# Designing a nanobody against a UPF0102 protein

How does a binder grip a surface where acidic side chains and backbone polar groups lie right beside hydrocarbon? Nonpolar groups gain from being covered, but charged and polar groups pay for losing their water unless they find a new partner. That is the problem posed by this site on the UPF0102 protein SAMN05216518_1239, from Bacteroidota. Every structure and every effect on binding described here is a computer prediction, not a measurement.

Target sequence: MAEHNRIGNEGEDAAVDYLVRLGYDILHRNWRFGHYELDIVAYDPDDKKVAVIEVKTRSTIDFGNPEDAVTEGKIRRIVSATDAYINEYDVDEDVRFDVMSVVKSSDSGWKICHIKDAFFPPLWE

Starting nanobody (VHH): EVQLVESGGGLVQAGGSLRLSCAASGSPSRIISRRWYRQAPGKQRELVASISDRGVTIYVDSVKGRFTISRDNAENTLYLQMNSLKPEDTAVYYCWDRVKNKGIGEYWGQGTQVTVSS

A model of the two together, with the target as the first chain:
Amino acid sequence: MAEHNRIGNEGEDAAVDYLVRLGYDILHRNWRFGHYELDIVAYDPDDKKVAVIEVKTRSTIDFGNPEDAVTEGKIRRIVSATDAYINEYDVDEDVRFDVMSVVKSSDSGWKICHIKDAFFPPLWE
Amino acid sequence: EVQLVESGGGLVQAGGSLRLSCAASGSPSRIISRRWYRQAPGKQRELVASISDRGVTIYVDSVKGRFTISRDNAENTLYLQMNSLKPEDTAVYYCWDRVKNKGIGEYWGQGTQVTVSS
């Protein structure tokens, strides 16, 4: 319980550090809307887009688990929460949905895979 | 155009404190992000801390718990409170803004020297 939460928090911090080193501005973390939460909302200065980023954290204990896709149900929840975010903060930039996979590694600390445009809302395609 | 001017640097003993200020002029329409960078002699410039227009703060590990970034939006001033200073904090400190007017621009200050003696 406490160890799992600590590893998840450390993984999200690693994702943030990765984005900051690439020049992203971190706009919000763990933004709540109703029963759903946006993990990271960040500005990508190269693409000039707001990225809504779902972070998937694993520890070394969880080696080999394939958790590649965001389910259709979760996509709809993320898109709904993002609509609320856009309205609350008057976001006028284009929005992108990303996934970051973050794995604790004994050799280098954290292995990070950042997938830009990992999914799209049905209305935006 | 946005101009940034740092102040508050100086010489301080290890364990001491300094507060840096960065005044922004030019009345930017929207400041997306504000950051402090530092550059020690012979090293590359590195991020120290950042604060977004939504108040999210980021710190590098070497300064967490010792430094605090803050801002005064009414005065367009960015601050860095530096406590428990160490000799390895010796550097020129620069403020930096990402500003959205009609386009996106990045602006640097001239820097202020911080020297921490042992």
């Amino acid at each position: 319980m406490a160890e799992h939460n600590r590893i998840g928090n450390e993984g999200e911090d690693a994702a943030v550090d990765y984005l900051v080193r690439l020049g992203y501005d971190i706009l919000h973390r763990n933004w709540r809307f109703g029963h759903y939460e946006l993990d990271i909302v960040a500005y990508d200065p190269d693409d000039k887009k707001v990225a809504v980023i779902e972070v998937k954290t694993r520890s070394t204990i969880d080696f080999g688990n394939p958790e590649d896709a965001v389910t259709e149900g979760k996509i709809r929840r993320i898109v709904s929460a993002t609509d609320a975010y856009i309205n609350e903060y008057d976001v006028d930039e284009d929005v992108r949905f990303d996934v970051m996979s973050v794995v604790k590694s004994s050799d280098s600390g954290w292995k990070i895979c950042h997938i830009k445009d990992a999914f799209f809302p049905p209305l935006w395609e | 155009e946005v101009q940034l001017v740092e102040s508050g640097g100086g010489l301080v003993q290890a364990g001491g404190s300094l507060r840096l200020s960065c005044a922004a002029s030019g009345s930017p329409s929207r400041i997306i992000s504000r950051r402090w960078y530092r550059q020690a002699p012979g090293k590359q410039r590195e991020l120290v801390a950042s604060i977004s227009d939504r108040g999210v703060t980021i710190y590098v590990d070497s300064v967490k718990g010792r430094f605090t970034i803050s801002r005064d939006n009414a005065e367009n001033t960015l601050y860095l409170q530096m406590n428990s200073l160490k000799p390895e904090d010796t550097a020129v400190y620069y403020c930096w803004d990402r500003v959205k007017n009609k386009g996106i621009g990045e602006y640097w200050g001239q820097g202020t020297q911080v020297t921490v003696s042992s």

Numbering runs sequentially along each chain and follows no antibody scheme. The site centers on the target's strand from D25 to H28. Around it lie strand residue Y43, helix residues V20, Y85 and Y89, and loop residues G23, P45, D92 and E93.

At the start, the binder's S33, R35 and R98 converge on target D25. Binder residues S52, R54, V56 and I58, in CDR2, cover the target from I26 to H28, while the binder's R30 and K100 reach the acidic loop containing E93.

Mutations are always in the binder. Each design is built on, and compared with, the best one so far, called the baseline.

## Design 1

Q: What happens with S33→A, in CDR1?

A: The calculation has no real preference, so the baseline stays. Serine hydrogen-bonds to target D25 and rests against it. Alanine, lacking the hydroxyl, keeps only the close contact. Elsewhere, the hydrogen bond from binder R54 to target Y85 also drops out. The serine hydroxyl appears dispensable, perhaps because binder R35 and R98 already give D25 polar partners.

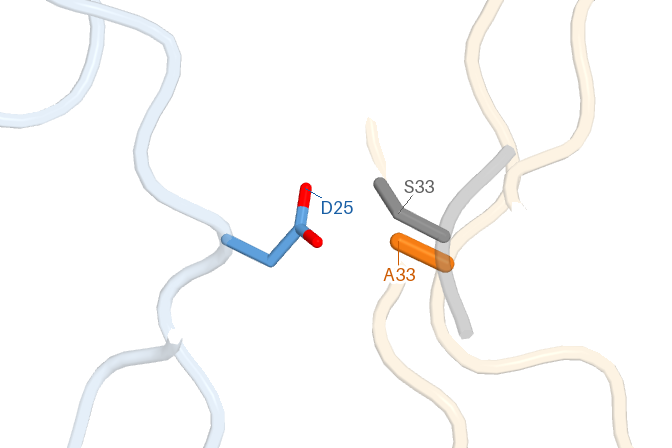
S33→A beside target D25, with the old side chain in gray, the new one in orange and target residues in blue. Throughout, dashed lines are the polar contacts of just the one model drawn; some don't hold up in repeat predictions, and the text doesn't count them.

## Design 2

Q: How does G103→D, in CDR3, fare?

A: It is favored by the calculation, and D103 joins the baseline. Neither glycine nor aspartate makes a lasting contact with the target, so the contacts do not explain the gain. Replacing a flexible glycine might steady the loop, but that is conjecture.

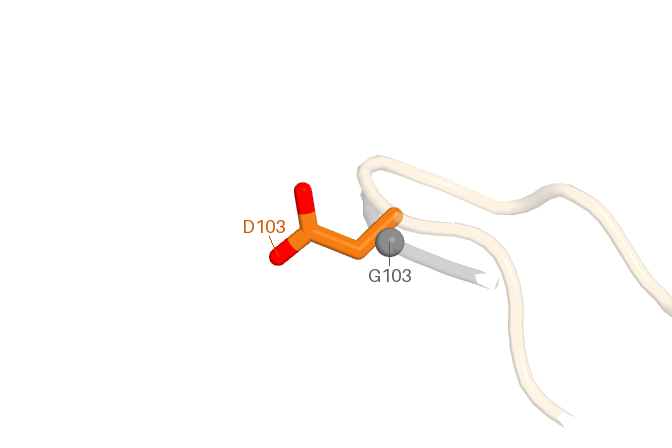
G103→D, with no target residue near enough to be drawn.

## Design 3

Q: What follows from combining I32→H in CDR1 with R98→L and K100→G in CDR3?

A: The calculation strongly disfavors the set and cannot place the binder reliably. In the baseline, I32 only grazes target D25 and L27. R98 forms a salt bridge with target D25 and lies against Y43 and P45, while K100 pairs with target D92 and E93. Removing positive charges that face acidic residues is a plausible cause, though no single mutation can be blamed.

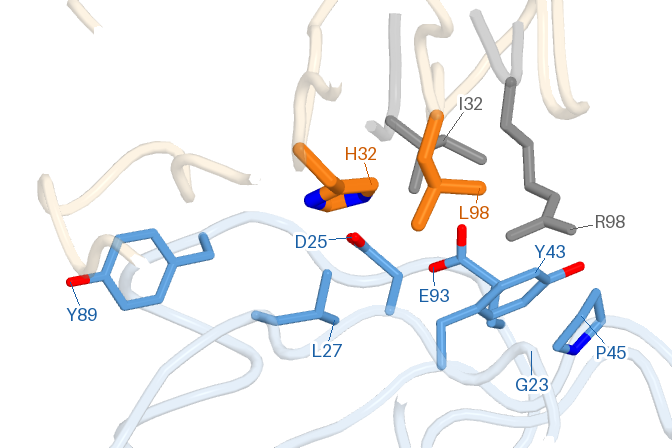
R98→L and I32→H, with target G23, D25, L27, Y43, P45, Y89 and E93.

## Design 4

Q: What does S33→T do in CDR1?

A: Threonine is disfavored, and S33 stays. It keeps serine's hydrogen bond and close contact with target D25, but other contacts shift. Binder R35 moves its backbone hydrogen bond from target G23 to Y24, and binder R30 loses a salt bridge that it makes with target D92 in the baseline. Since alanine is tolerated here, the likely trouble is threonine's extra methyl group crowding its surroundings.

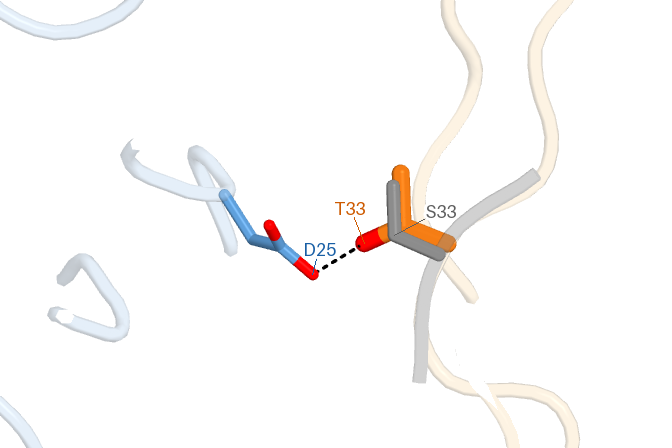
S33→T next to target D25.

## Design 5

Q: How do D53→E and R54→W in CDR2 fare together with R98→Y in CDR3?

A: They are heavily disfavored, and no dependable model of the complex emerges. Baseline D53 makes only glancing contact with target L27. R54 lies across target L27, H28 and Y89, and R98 pairs with target D25 while covering Y43 and P45. Aromatic rings offer broad surfaces, but they lack arginine's charge and flexibility. Either arginine replacement could be responsible, and this design cannot separate the three mutations.

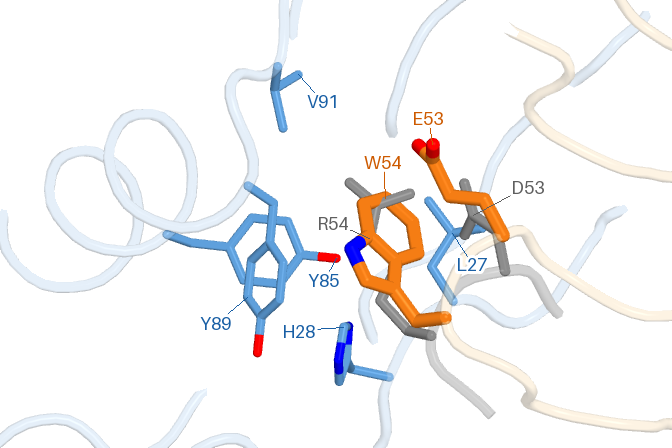
R54→W and D53→E, with target L27, H28, Y85, Y89 and V91.

## Design 6

Q: What is the effect of V56→T, in CDR2?

A: The calculation favors it, and T56 is carried forward. Valine sits against target L27 and H28, whereas threonine makes a hydrogen bond to the backbone of L27. The two side chains have nearly the same shape, with a hydroxyl in place of a methyl. The gain probably comes from giving a polar group on the target's strand a partner without adding bulk.

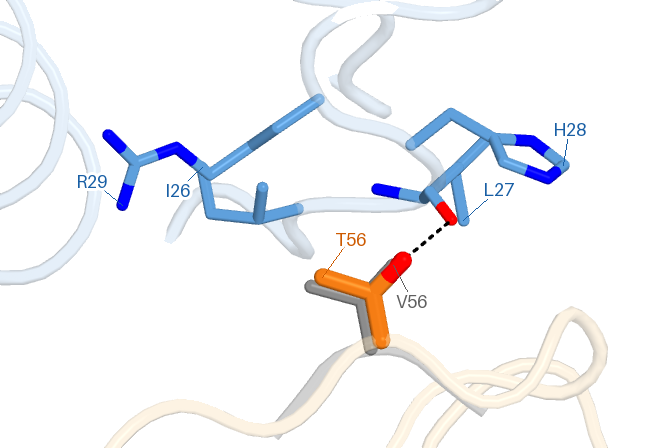
V56→T alongside target I26, L27, H28 and R29.

## Design 7

Q: What happens with R35→Q, in CDR1?

A: This mutation is strongly disfavored, so R35 remains. Arginine forms a salt bridge with target D25 and a hydrogen bond to the backbone of target G23. Glutamine keeps neither and only brushes D25. It can donate hydrogen bonds, but it is shorter and neutral, which suggests that this position needs arginine's reach, its charge or both.

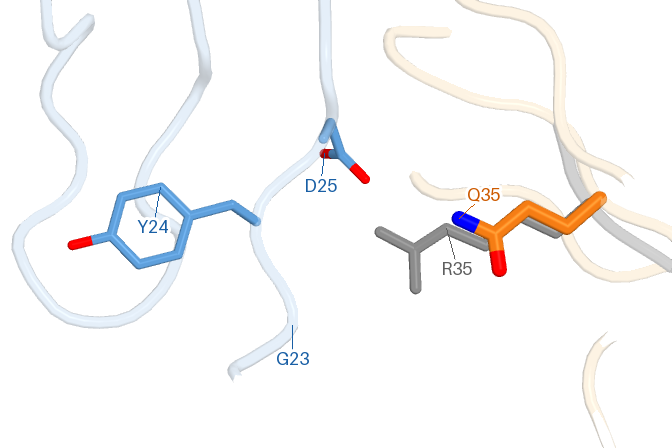
R35→Q facing target G23, Y24 and D25.

## Design 8

Q: How does the calculation treat S52→Y, in CDR2?

A: Tyrosine is disfavored by a wide margin, and the baseline keeps S52. Serine nestles against target L27 and, in this baseline, hydrogen-bonds to its backbone. Tyrosine loses that bond and lies against target D25 and I26 instead. Binder T56 gains contact with I26, while binder I58 loses it. The ring seems too large for a position so close to the strand, and it carries its hydroxyl far from where serine's sits.

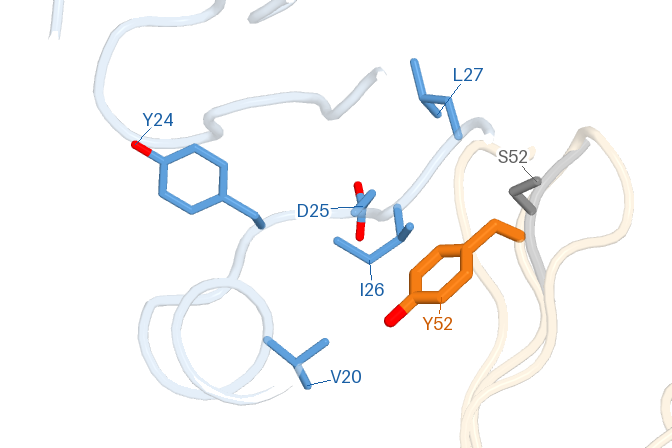
S52→Y, with target V20, Y24, D25, I26 and L27.

## Design 9

Q: What comes of R54→M, in CDR2?

A: The calculation disfavors methionine, and R54 is retained. Both long side chains lie against target L27, H28 and Y89, but only arginine hydrogen-bonds to target Y85. Covering the surface is apparently not enough. The lost bond may not be the whole explanation, since design 1 also lacks it at no clear cost. Arginine's positive charge, near aromatic rings on a generally acidic target, may count as well.

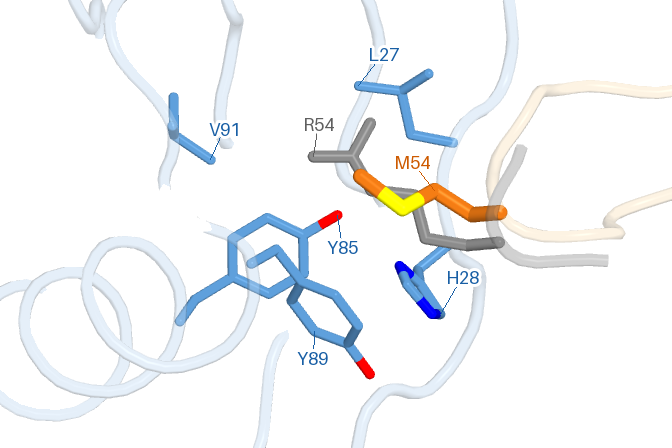
R54→M among target L27, H28, Y85, Y89 and V91.

## Design 10

Q: What does R30→M in CDR1 do when joined by S52→R and D53→T in CDR2?

A: The trio is strongly disfavored, leaving the binder's position uncertain. Baseline R30 forms a salt bridge with target E93, S52 hydrogen-bonds to the backbone of target L27, and D53 just skims that leucine. Methionine cannot form the salt bridge, and arginine at 52 may crowd the strand, as tyrosine seems to. The share of each mutation is unknown.

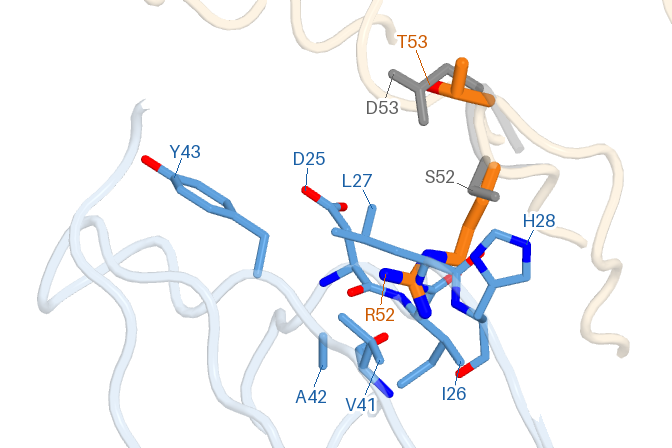
S52→R and D53→T laid onto the baseline's pose, with target D25 to H28 and V41 to Y43.

## Design 11

Q: How do S33→G and R35→S in CDR1 perform with T56→V in CDR2?

A: The calculation heavily disfavors them and finds no trustworthy binding arrangement. The mutations remove the side chains that engage target D25 and the G23 backbone from CDR1, along with the hydroxyl that bonds to the target's L27 backbone. Losing R35 is the leading suspect given design 7, and reversing design 6 probably adds to the cost. Glycine's own effect is not isolated.

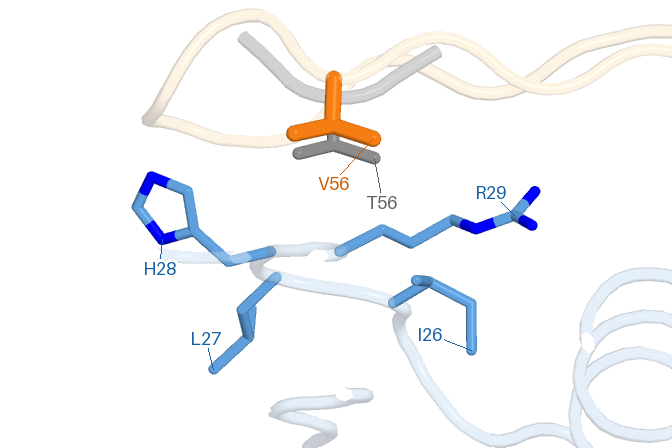
T56→V laid onto the baseline's pose, beside target I26, L27, H28 and R29.

## Design 12

Q: What results from S52→T and D53→E in CDR2, plus I104→V in CDR3?

A: This combination is favored, and all three mutations enter the baseline. Where S52 contacts target L27 and bonds to its backbone, T52 fits against target D25 and I26 and bonds to the I26 backbone. E53, like D53, only skims L27. I104 rests against target Y43, while the smaller V104 merely grazes Y43 and K48.

Other binder residues resettle: I32 now meets target Y43, T56 meets I26 and I58 meets V20. R98 loses its close packing with target D25 but keeps the salt bridge. A snugger fit along the strand may explain the gain, although no one mutation can claim it.

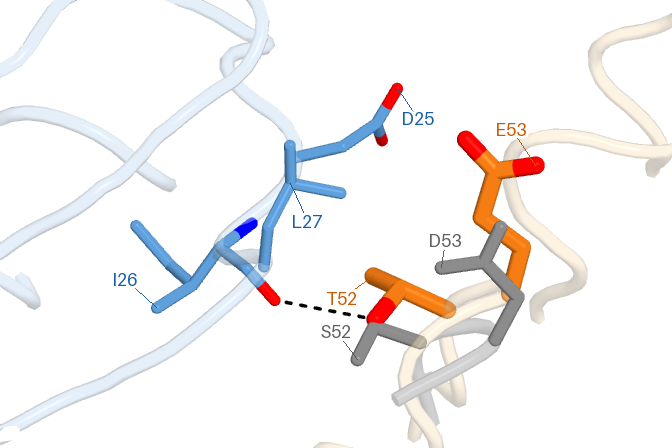
S52→T and D53→E, with target D25, I26 and L27.

## Design 13

Q: What happens when R35→A in CDR1, T56→L in CDR2 and V104→I in CDR3 are combined?

A: They are disfavored by a large margin, with no credible placement of the binder. Alanine cannot replace R35's bonds to target D25 and G23. Leucine lacks the hydroxyl with which T56, lying against target I26, bonds to the L27 backbone. Position 104, only lightly touching target Y43 and K48, regains a residue present in earlier baselines. The first two mutations are therefore the likelier causes.

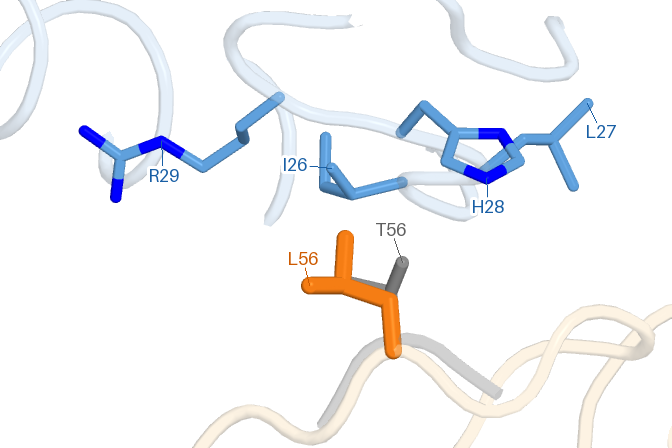
T56→L laid onto the baseline's pose, near target I26, L27, H28 and R29.

## Design 14

Q: How does I58→P, in CDR2, fare?

A: Proline is strongly disfavored, so I58 stays. Isoleucine makes a nonpolar contact with V20 on a target helix, whereas proline has no persistent contact with the target. Binder T56 gains a hydrogen bond to the target's I26 backbone, but this does not compensate. Proline also restricts the binder's backbone and removes an amide hydrogen, so the penalty may reflect distortion as well as lost contact.

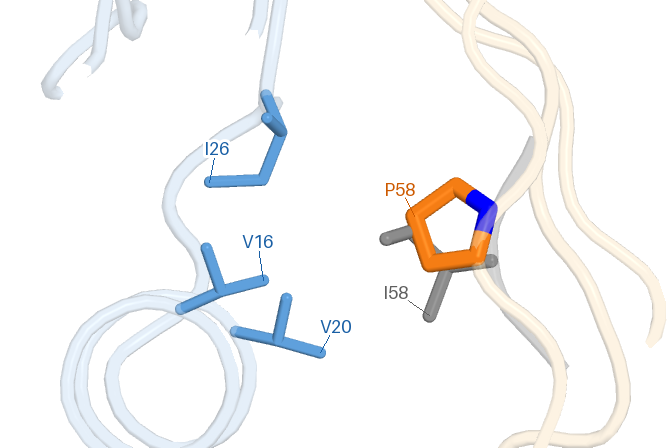
I58→P, with target V16, V20 and I26.

## Design 15

Q: What does S33→A, in CDR1, do on the present baseline?

A: It is neither favored nor disfavored, and S33 is kept. As in design 1, alanine gives up the hydrogen bond to target D25 but stays in contact with it. The same result in two backgrounds suggests that small size matters more here than the hydroxyl.

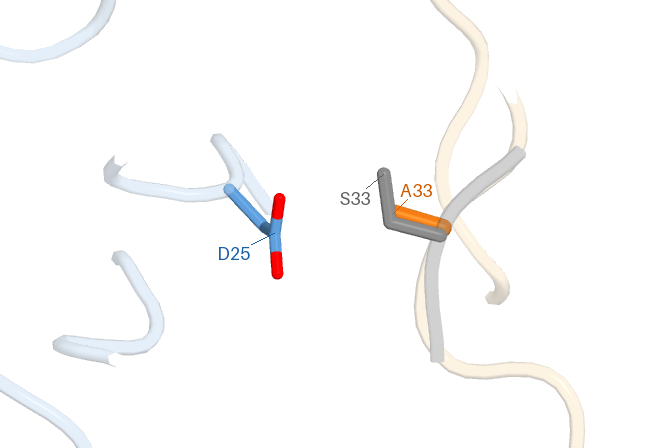
S33→A on the present baseline, beside target D25.

## Design 16

Q: What is the outcome of R30→F in CDR1, T52→K in CDR2 and R98→L in CDR3?

A: The calculation strongly disfavors this set and settles on no reliable complex. Baseline R30 pairs with target D92 and E93. T52 lies against target D25 and I26, bonding to the I26 backbone. R98 bonds to target D25 and the G23 backbone while covering Y43 and P45. Nonpolar replacements cannot reproduce those salt bridges, and lysine may be too long for position 52. The individual costs remain unresolved.

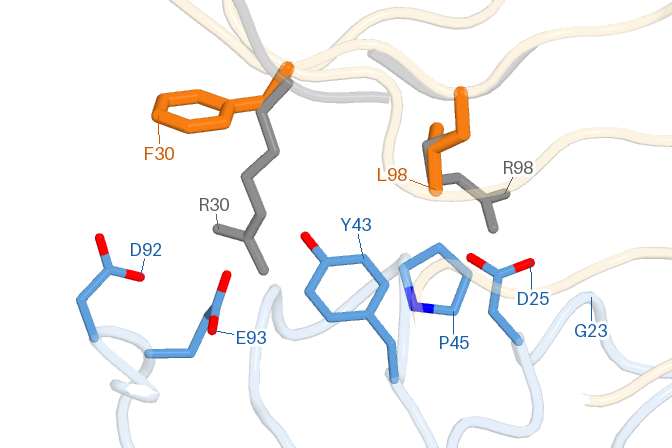
R98→L and R30→F laid onto the baseline's pose, with target G23, D25, Y43, P45, D92 and E93.

## What this target wants from a binder

The best overall is design 12, carrying S52→T, D53→E, V56→T, G103→D and I104→V. The calculation favors it greatly over the starting nanobody and models its interface with confidence.

Final sequence: EVQLVESGGGLVQAGGSLRLSCAASGSPSRIISRRWYRQAPGKQRELVASITERGTTIYVDSVKGRFTISRDNAENTLYLQMNSLKPEDTAVYYCWDRVKNKDVGEYWGQGTQVTVSS

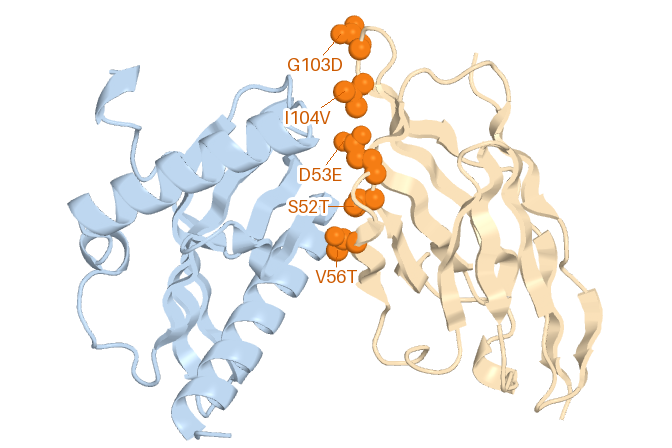
The final complex, with the target in pale blue, the binder in pale orange and the side chains that differ from the start as orange spheres.

The predictions favor long, positively charged side chains opposite the target's acidic residues. The clearest case is binder R35, which engages target D25 and the G23 backbone. Binder R98 shares those partners, and binder R30 and K100 pair with target D92 and E93. Keeping these three looks prudent, though they are only ever replaced alongside other mutations.

Along the target's strand, the predictions favor compact hydroxyl-bearing residues that can bond to the backbone of I26 and L27. Threonine is preferred over valine at binder position 56, and serine or threonine suits position 52. Position 33 is best kept small, as serine or alanine. At the flanks, the favored binder has R54 across target L27, H28 and Y89 with its tip at Y85, and nonpolar I58 and I32 against target V20 and Y43 respectively. Aspartate is also preferred to glycine at binder position 103, for reasons the contacts do not reveal.

The predictions argue against bulk at binder position 52, branching at 33, proline at 58, and trading the interface arginines for neutral side chains.